The starting design was a 73-residue helical minibinder, modelled against the quinol monooxygenase YgiN from Desulfocapsaceae. What follows are predictions: neither the structures nor the changes in binding were measured.

Target sequence: MTENNASEHTTAITVLWEYIVRDGYLDQFLQAYASDGTWAELFRKHPGYLKTELIRDSSNPNRFITIDHWVSLPAYSTMKHLSRNEYKSMDEHCEKFTVDENYIGVFAQLTDRQQP

Starting binder sequence: RRFEEPTEEELRAILRELARLLRTASGEELIISFYNIAMALGMSAEEAIAFLRENGVNDEEIIRRVRELFENQ

In silico complex, binder last:
């Protein structure tokens, strides 16, 4: 990641995670990962959090993606560092809800080059 | 959401962002956050203060508060 060279401008980002939900755990997964879930409550305590979206794969009903919106990469990184104990505790609690969890990445809002 | 320890690169990016925010805001939460990241990077009070000044943070109340945080650890 070379965003250090992108320099002075702070750009809103999204952080994407993929989950395969474990049979029998959908309700618990939703309580934690939905836009108003316990993860969102943790993030909301920190400056720069915007929102979380939870989307479901139309072809695989057990597959979900979370899309976490932050005003900047440093805001997101700052939350992880300062809340690391609470974050780890939440992650441990939530591990049983899924059979697979994959980090997709961090994505920056593109500067409009081709669109008005 | 697995937790991964931040790299030194990520910590430095966080520090720069906190300094940038402190150019125009001075809330105690931001100041404490800056201090915590500086501590995570192993910086001395003098190094942290120099970093703030290099990044345009010259408000002496912010500087004093940062120094106090280092002194009270």
């Amino acid at each position: 990641m070379t965003e250090n060279n992108a320099s002075e401008h702070t750009t809103a980002i999204t952080v994407l995670w993929e989950y395969i939900v474990r049979d029998g755990y959908l309700d618990q997964f939703l309580q934690a990962y939905a836009s108003d879930g316990t993860w969102a409550e943790l993030f909301r305590k920190h400056p720069g959090y915007l929102k979380t979206e939870l989307i479901r794969d139309s072809s695989n009903p057990n597959r979900f993606i979370t899309i976490d919106h932050w005003v900047s990469l440093p805001a997101y990184s700052t939350m992880k560092h300062l809340s690391r104990n609470e974050y780890k505790s939440m992650d441990e609690h939530c591990e049983k809800f899924t059979v697979d969890e994959n980090y997709i990445g961090v994505f920056a809002q593109l500067t409009d080059r081709q669109q008005p | 959401r697995r937790f991964e320890e931040p790299t030194e690169e990520e910590l430095r990016a966080i520090l720069r962002e906190l300094a940038r925010l402190l150019r125009t805001a001075s809330g105690e939460e931001l100041i404490i956050s800056f201090y915590n990241i500086a501590m995570a990077l192993g910086m001395s009070a003098e190094e942290a203060i120099a970093f703030l000044r290099e990044n345009g943070v010259n408000d002496e109340e912010i500087i004093r508060r940062v120094r106090e945080l280092f002194e009270n650890q």

The binder made most of its contacts through its N-terminal loop. Its Arg1 lay among the target's Trp17, Tyr33, Trp39, Phe43 and Tyr87, with a hydrogen bond to Thr66, a salt bridge to Asp68 and backbone hydrogen bonds to Tyr19 and Glu101. Arg2 rested on the target's Trp17 and engaged Glu101 through hydrogen bonds and a salt bridge. Phe3 lay against the target's Lys80, Arg84, Tyr87 and Lys88, and Glu5 paired with Lys88.

The binder's helices met a helical stretch of the target. From helix 1, Ile14 touched Ser77 and Thr78, and Glu17 touched Pro74; from helix 2, Ile37 leaned on His81. Each trial mutated the best design so far, called the template, and was judged against it.

## Trial 1: F3K+I14M

Taken together, F3K+I14M appeared to disfavor predicted binding heavily. The variant could not be placed on the target with confidence, so there were no new contacts to read. Lysine at loop position 3 would put a positive charge beside the target's Lys80, Arg84 and Lys88, where an aromatic ring had been, which is a plausible liability. Methionine also replaced the compact, branched Ile14 against the target's Ser77 and Thr78, and the two effects could not be separated. The starting design remained the template.

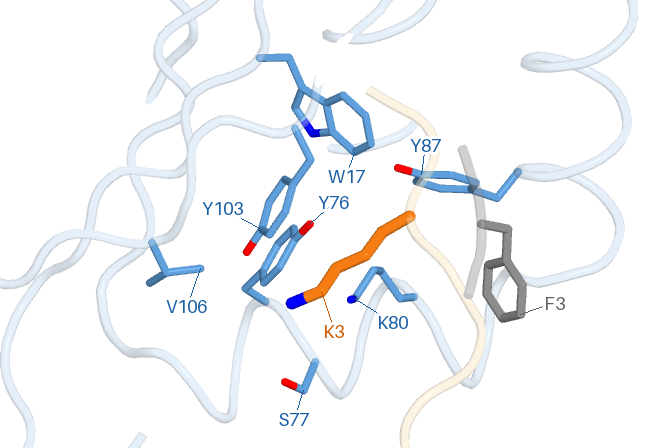
F3K laid onto the earlier design's pose near the target's Lys80 and Tyr87, with the old side chain in gray, the new one in orange and target residues in blue. Dashes in these pictures mark polar contacts in a single prediction; some don't hold up in repeat predictions, and the text doesn't count them.

## Trial 2: R1P+F3Y

The R1P+F3Y variant was predicted to bind more strongly than the template. Pro1 kept the contacts with the target's Trp17, Tyr33, Trp39 and Tyr87, although it gave up Phe43 and the polar bonds that Arg1 had made. Proline rings sit well against aromatic faces, and burying one costs less than burying a charge, which may have outweighed those losses. Tyr3 touched the same target residues as Phe3. Neither mutation could be credited alone, and both were carried forward.

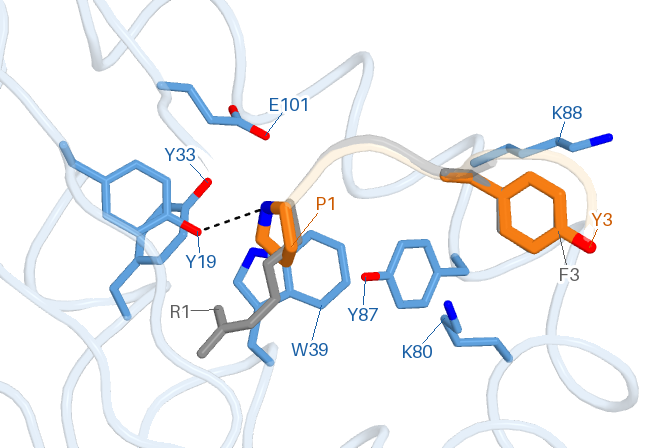
R1P+F3Y, with target residues including Tyr33, Trp39, Lys80, Tyr87 and Lys88.

## Trial 3: Y3W

The Y3W variant was expected to gain affinity for the target. Trp3 still lay against the target's Lys80, Arg84, Tyr87 and Lys88, and its backbone now formed a hydrogen bond to Asp91. An indole offers a broad, electron-rich face to the long stems and positive tips of lysine and arginine, so it probably fitted this site better than the smaller ring. Here the gain belonged to a single mutation, and Trp3 joined the template.

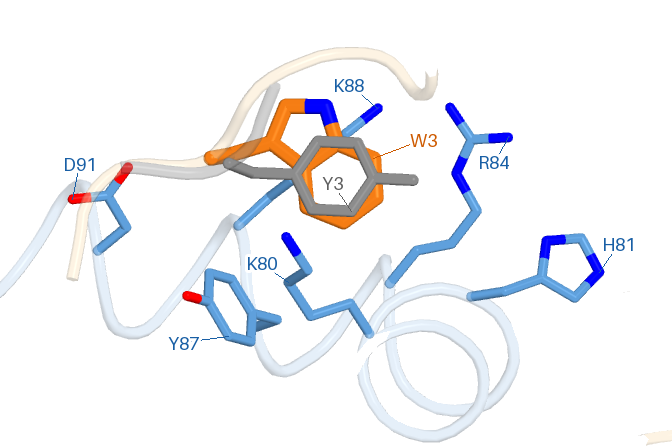
Y3W among the target's Lys80, Arg84, Tyr87, Lys88 and Asp91.

## Trial 4: I14H+S33Y

The modelled grip of the I14H+S33Y variant loosened sharply, and no reliable binding arrangement emerged. In the template, Ile14 reached the target's Ser77, Thr78 and His81, while Ser33 on helix 2 only grazed His81 and Leu82. Histidine may have been too polar and flat to stand in for isoleucine, or tyrosine too large for the space around serine. Both were dropped.

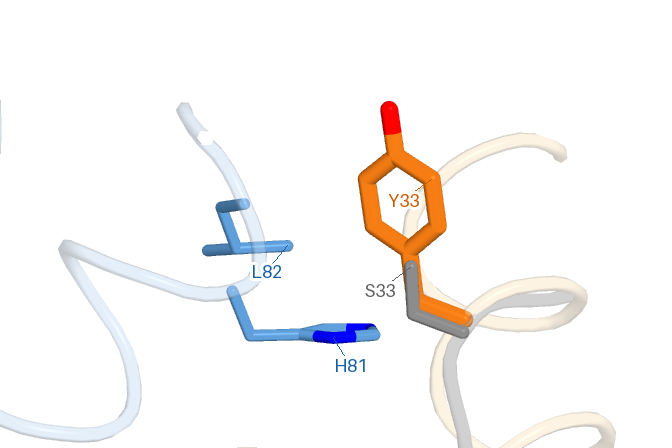
S33Y laid onto the earlier design's pose beside the target's His81 and Leu82.

## Trial 5: R2T+E10Y

The predicted effect of R2T+E10Y was much weaker binding, with no dependable model of the complex. Arg2 had lain on the target's Trp17 and hydrogen-bonded with Glu101, and threonine has neither its reach nor its charge. Glu10, early in helix 1, had only brushed the target's Ser77 and Lys80, but tyrosine removed a negative charge near that lysine and added bulk. Either could have mattered, and the template was unchanged.

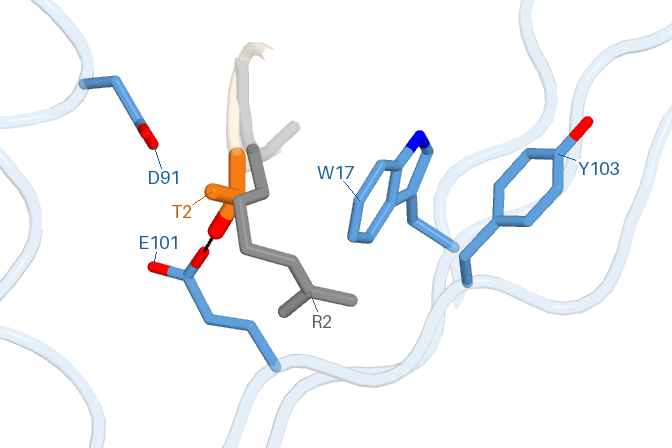
R2T, with the target's Trp17, Asp91, Glu101 and Tyr103.

## Trial 6: E10P

Taken on its own, E10P appeared strongly unfavorable for predicted binding. The variant found no convincing position on the target, a result that the faint contacts of Glu10 with Ser77 and Lys80 hardly explained. Proline lacks a backbone NH and may have disturbed the start of helix 1. Like tyrosine, it also removed a carboxylate that could have steadied the end of the helix or attracted the target's Lys80. Glu10 stayed.

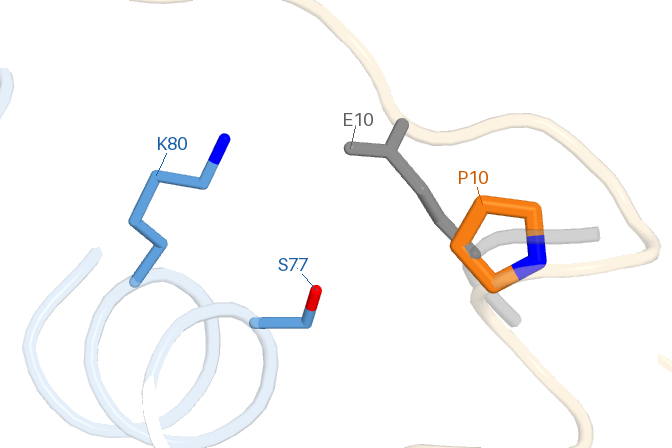
E10P near the target's Ser77 and Lys80.

## Trial 7: E17L

The E17L variant was computed to bind far less strongly than the template. The binder's Glu17, on helix 1, had rested against the target's Pro74, Ala75 and Thr78, whereas the leucine variant could not be positioned with any certainty. Leucine might seem a natural partner for that small, largely nonpolar patch, and the contacts did not reveal the cause. Perhaps the site needed a side chain that could lay its stem on the target while keeping an acidic tip in water. The mutation was discarded.

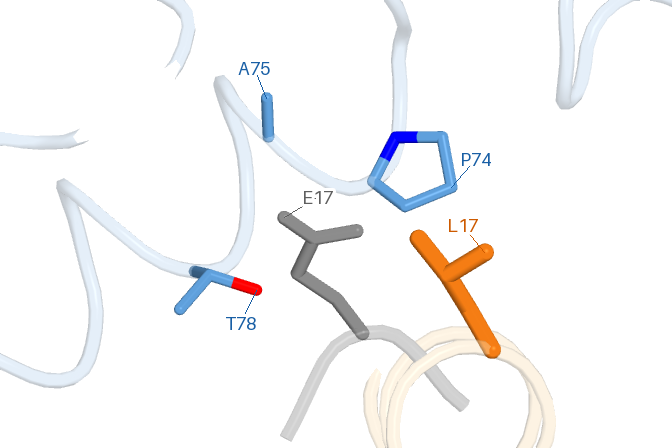
E17L beside the target's Pro74, Ala75 and Thr78.

## Trial 8: W3F+E17K

The W3F+E17K variant was predicted to lose much of its affinity, and its placement on the target was uncertain. Phenylalanine shrank the ring offered to the target's Lys80, Arg84, Tyr87 and Lys88, while lysine reversed the charge beside Pro74 and Thr78. Phe3 had been compatible with a defined complex in the starting design, which cast some suspicion on Lys17, although the loop had changed since then. Neither mutation was kept.

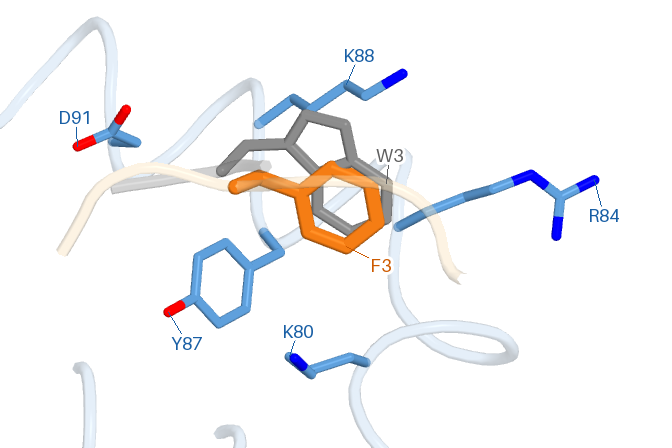
W3F, with the target's Lys80, Arg84, Tyr87, Lys88 and Asp91.

## Trial 9: R2Y+W3E

The computed grip of the R2Y+W3E variant slackened greatly, again leaving no trustworthy complex. Both mutations fell in the N-terminal loop. Tyrosine removed the positive charge near the target's Glu101, and glutamate removed the ring that had lain against Tyr87 and its basic neighbors. An acid might look complementary to those lysines and arginine, but it could not supply the same flat surface, and the target's Asp91 was also close. The template stood.

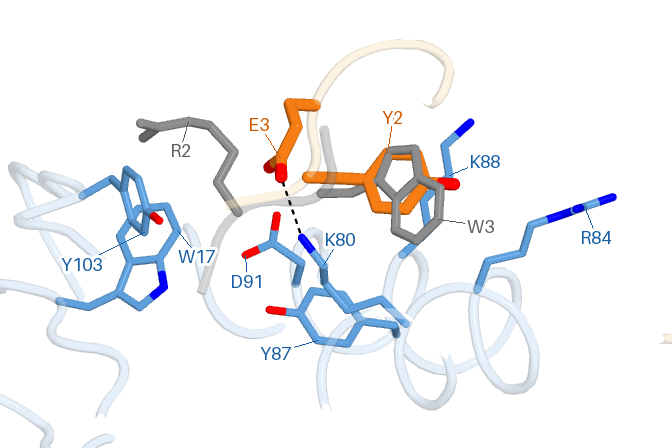
R2Y+W3E, with target residues including Trp17, Lys80, Arg84, Tyr87 and Asp91.

## Trial 10: R2Y+E17F

The predicted effect of R2Y+E17F was that binding got much weaker. This time the contacts could be read. Tyr2 still touched the target's Trp17 and kept its own backbone bond to Glu101, but the bond from Arg2 to the backbone of Glu101 was gone, as was the one from Trp3 to Asp91. Phe17 covered the same target patch as Glu17.

New contacts from the binder's Leu11 to His81 and Ser33 to Leu82 evidently did not compensate. A less well fastened loop was one possible cause, and the missing acid at position 17 another. Both mutations were set aside.

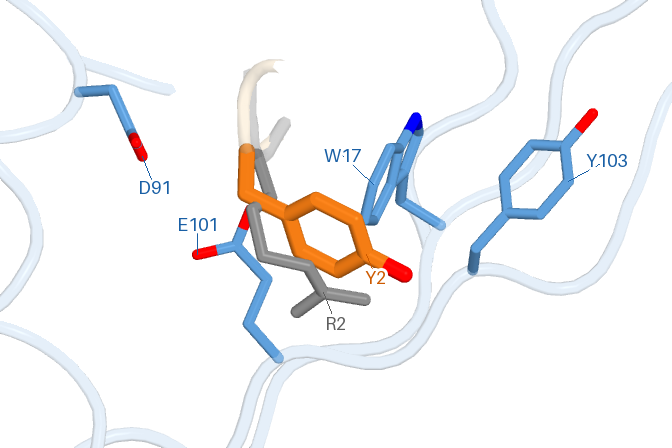
R2Y near the target's Trp17, Asp91, Glu101 and Tyr103.

## Trial 11: E54R

By itself, E54R appeared to favor binding in the prediction. Position 54 lay on helix 3, and neither glutamate nor arginine made a lasting contact with the target, so the interface offered no explanation. Reversing the charge may have acted indirectly, through the binder's own fold or its overall electrostatics. Arg54 was carried forward.

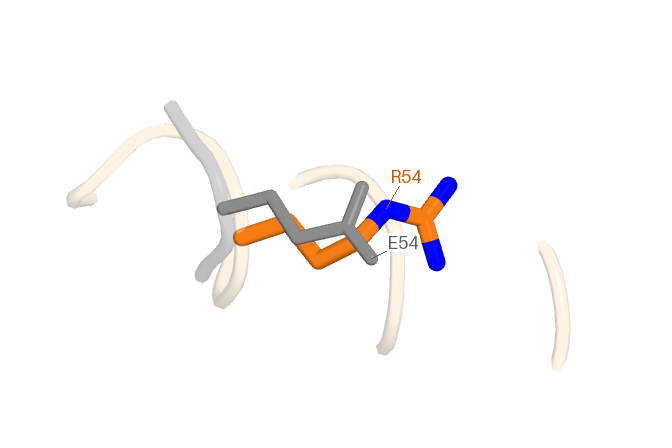
E54R, with no target residue close enough to be drawn.

## Trial 12: L21R+N36E

The L21R+N36E variant was modelled as binding more strongly than the template. On helix 1, Leu21 had touched the target's loop residue Pro47, and the longer Arg21 kept that contact while also reaching Thr78. On helix 2, Asn36 had made no persistent contact, whereas Glu36 formed a salt bridge with the target's Arg84. The binder's Glu17 lost its contact with Ala75. Added reach and charge pairing were both reasonable sources of the gain, and the pair entered the template together.

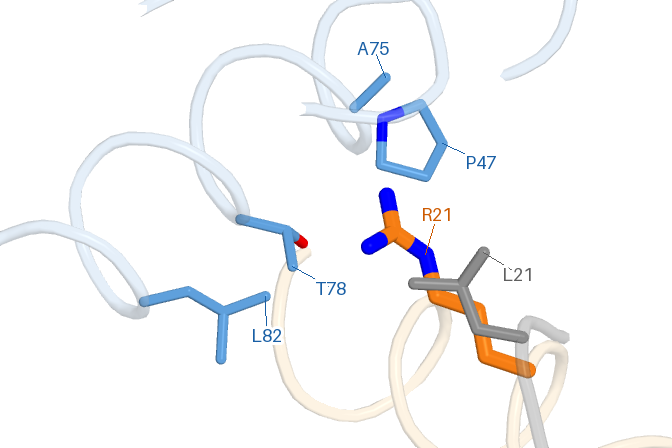
L21R, with the target's Pro47, Ala75, Thr78 and Leu82.

## Trial 13: A13M+I37G

The A13M+I37G variant was expected to gain affinity. Ala13 on helix 1 had touched the target's Pro74, and methionine extended that nonpolar contact to Leu73. On helix 2, glycine gave up nearly all of Ile37's contact with the target's His81, but the backbone of the binder's Ser33 now hydrogen-bonded to that histidine. Removing the side chain may have let the helix settle closer, although Met13 could equally have accounted for the improvement. This variant became the template.

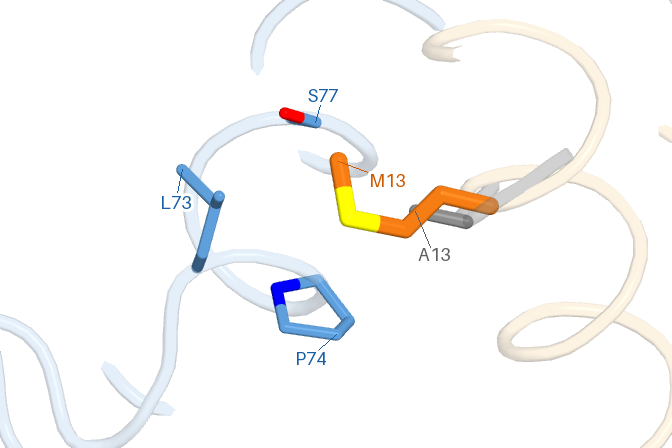
A13M beside the target's Leu73, Pro74 and Ser77.

## Trial 14: R21H+S33D

The predicted grip of the R21H+S33D variant loosened considerably. His21 no longer held the target's Pro47 or Thr78, and the binder's Leu18 also came away from Thr78. Asp33 kept the backbone bond to the target's His81, touched Leu82 and added a salt bridge to Arg84. Those gains did not rescue the variant, perhaps because this end of helix 1 had lost its footing, or because an acid was costly to accommodate at position 33. Neither mutation was retained.

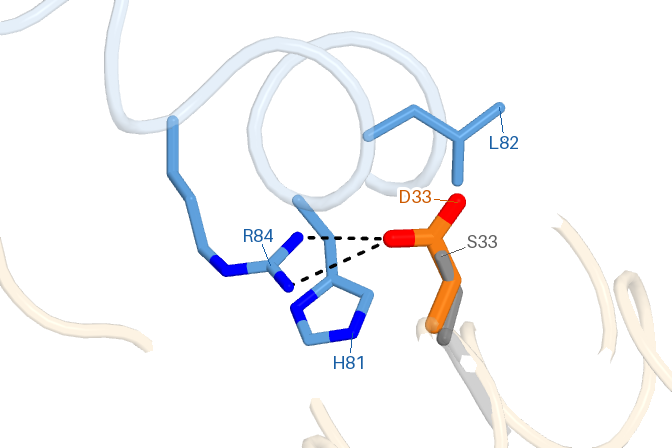
S33D, with the target's His81, Leu82 and Arg84.

## Trial 15: I14L+R21I

The computed result of I14L+R21I was far weaker binding. Leu14 kept the target's Thr78 and His81 but lost Ser77, and Ile21 made no stable contact where arginine had spanned Pro47 and Thr78. The binder's Glu17 and Leu18 both lost Thr78 as well. These substitutions at the helix face seemed to have shifted helix 1 as a whole, with isoleucine, like histidine, apparently lacking the reach at position 21. The template was kept.

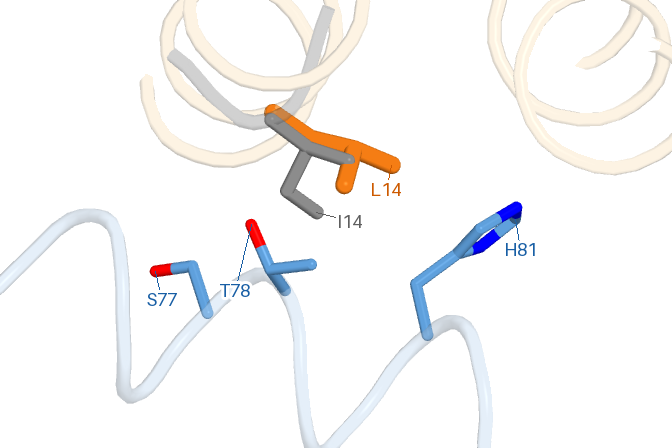
I14L against the target's Ser77, Thr78 and His81.

## Trial 16: I14M+L18E

As a pair, I14M+L18E appeared to disfavor computed binding by a wide margin. Met14 touched the target's Ser77 and His81 but lost Thr78. Glu18 still met Thr78, though it brought a charge to a spot that leucine had covered with hydrocarbon. The binder's Met13 picked up the target's His9, and Ser33 gained a hydrogen bond to His81, without offsetting the loss. Poorer nonpolar packing around Thr78 was a plausible reading, and both mutations were dropped.

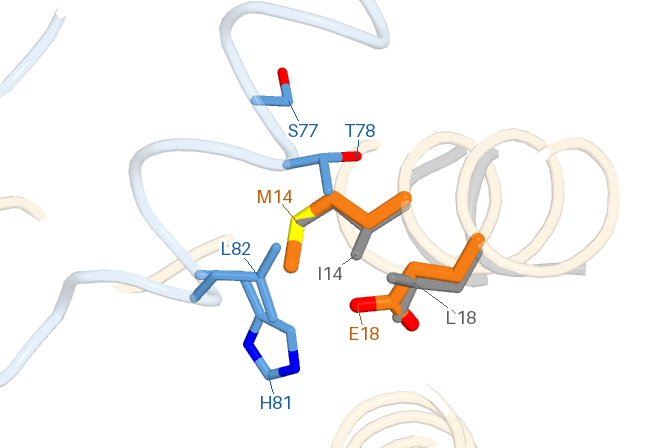
I14M+L18E, with the target's Ser77, Thr78, His81 and Leu82.

## The final design

The best design came from trial 13 and differed from the start by R1P+F3W+A13M+L21R+N36E+I37G+E54R. It was predicted to bind far better than the starting design, with a confidently modelled interface. In that model, the backbone of Pro1 also hydrogen-bonded to the target's Tyr87, and Glu10 made a hydrogen bond to Ser77 and a salt bridge to Lys80.

Final binder sequence: PRWEEPTEEELRMILRELARRLRTASGEELIISFYEGAMALGMSAEEAIAFLRRNGVNDEEIIRRVRELFENQ

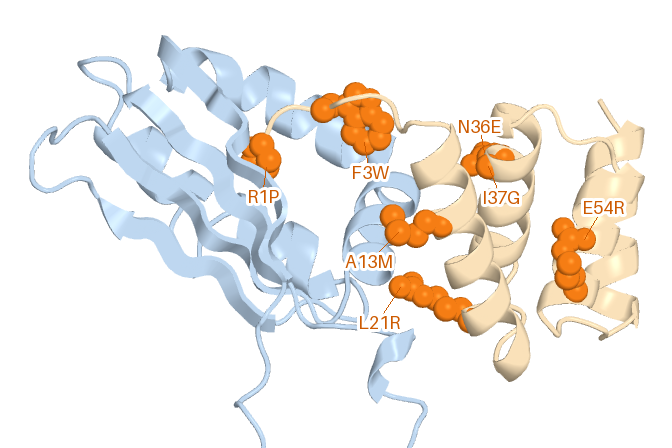
The final complex, with the target in pale blue, the binder in pale orange and the side chains that differ from the start as orange spheres.

## What the target wanted

In the binder's N-terminal loop, the predictions favored proline at position 1 against the target's aromatic cluster, arginine at 2 between Trp17 and Glu101, and a large aromatic at 3, best of all tryptophan, against Lys80, Arg84, Tyr87 and Lys88. The untested Glu5 paired with the target's Lys88.

Along helix 1, they favored glutamate at 10 and 17, methionine at 13 toward the target's Leu73 and Pro74, and Ile14, Leu18 and the long Arg21 around Thr78. On helix 2, the favored combination was serine at 33 and glycine at 37 beside the target's His81, with glutamate at 36 facing Arg84. Arg54 helped the prediction without any steady contact.

The predictions argued against proline at 10 and leucine at 17, each tested alone. They also disfavored variants with a charge at 3 or 18, a replacement for Arg2 or Ile14, histidine or isoleucine at 21, or tyrosine or aspartate at 33, although these all came in pairs. Extra contacts elsewhere did not make up for a weaker predicted hold on the target's Glu101 or Thr78.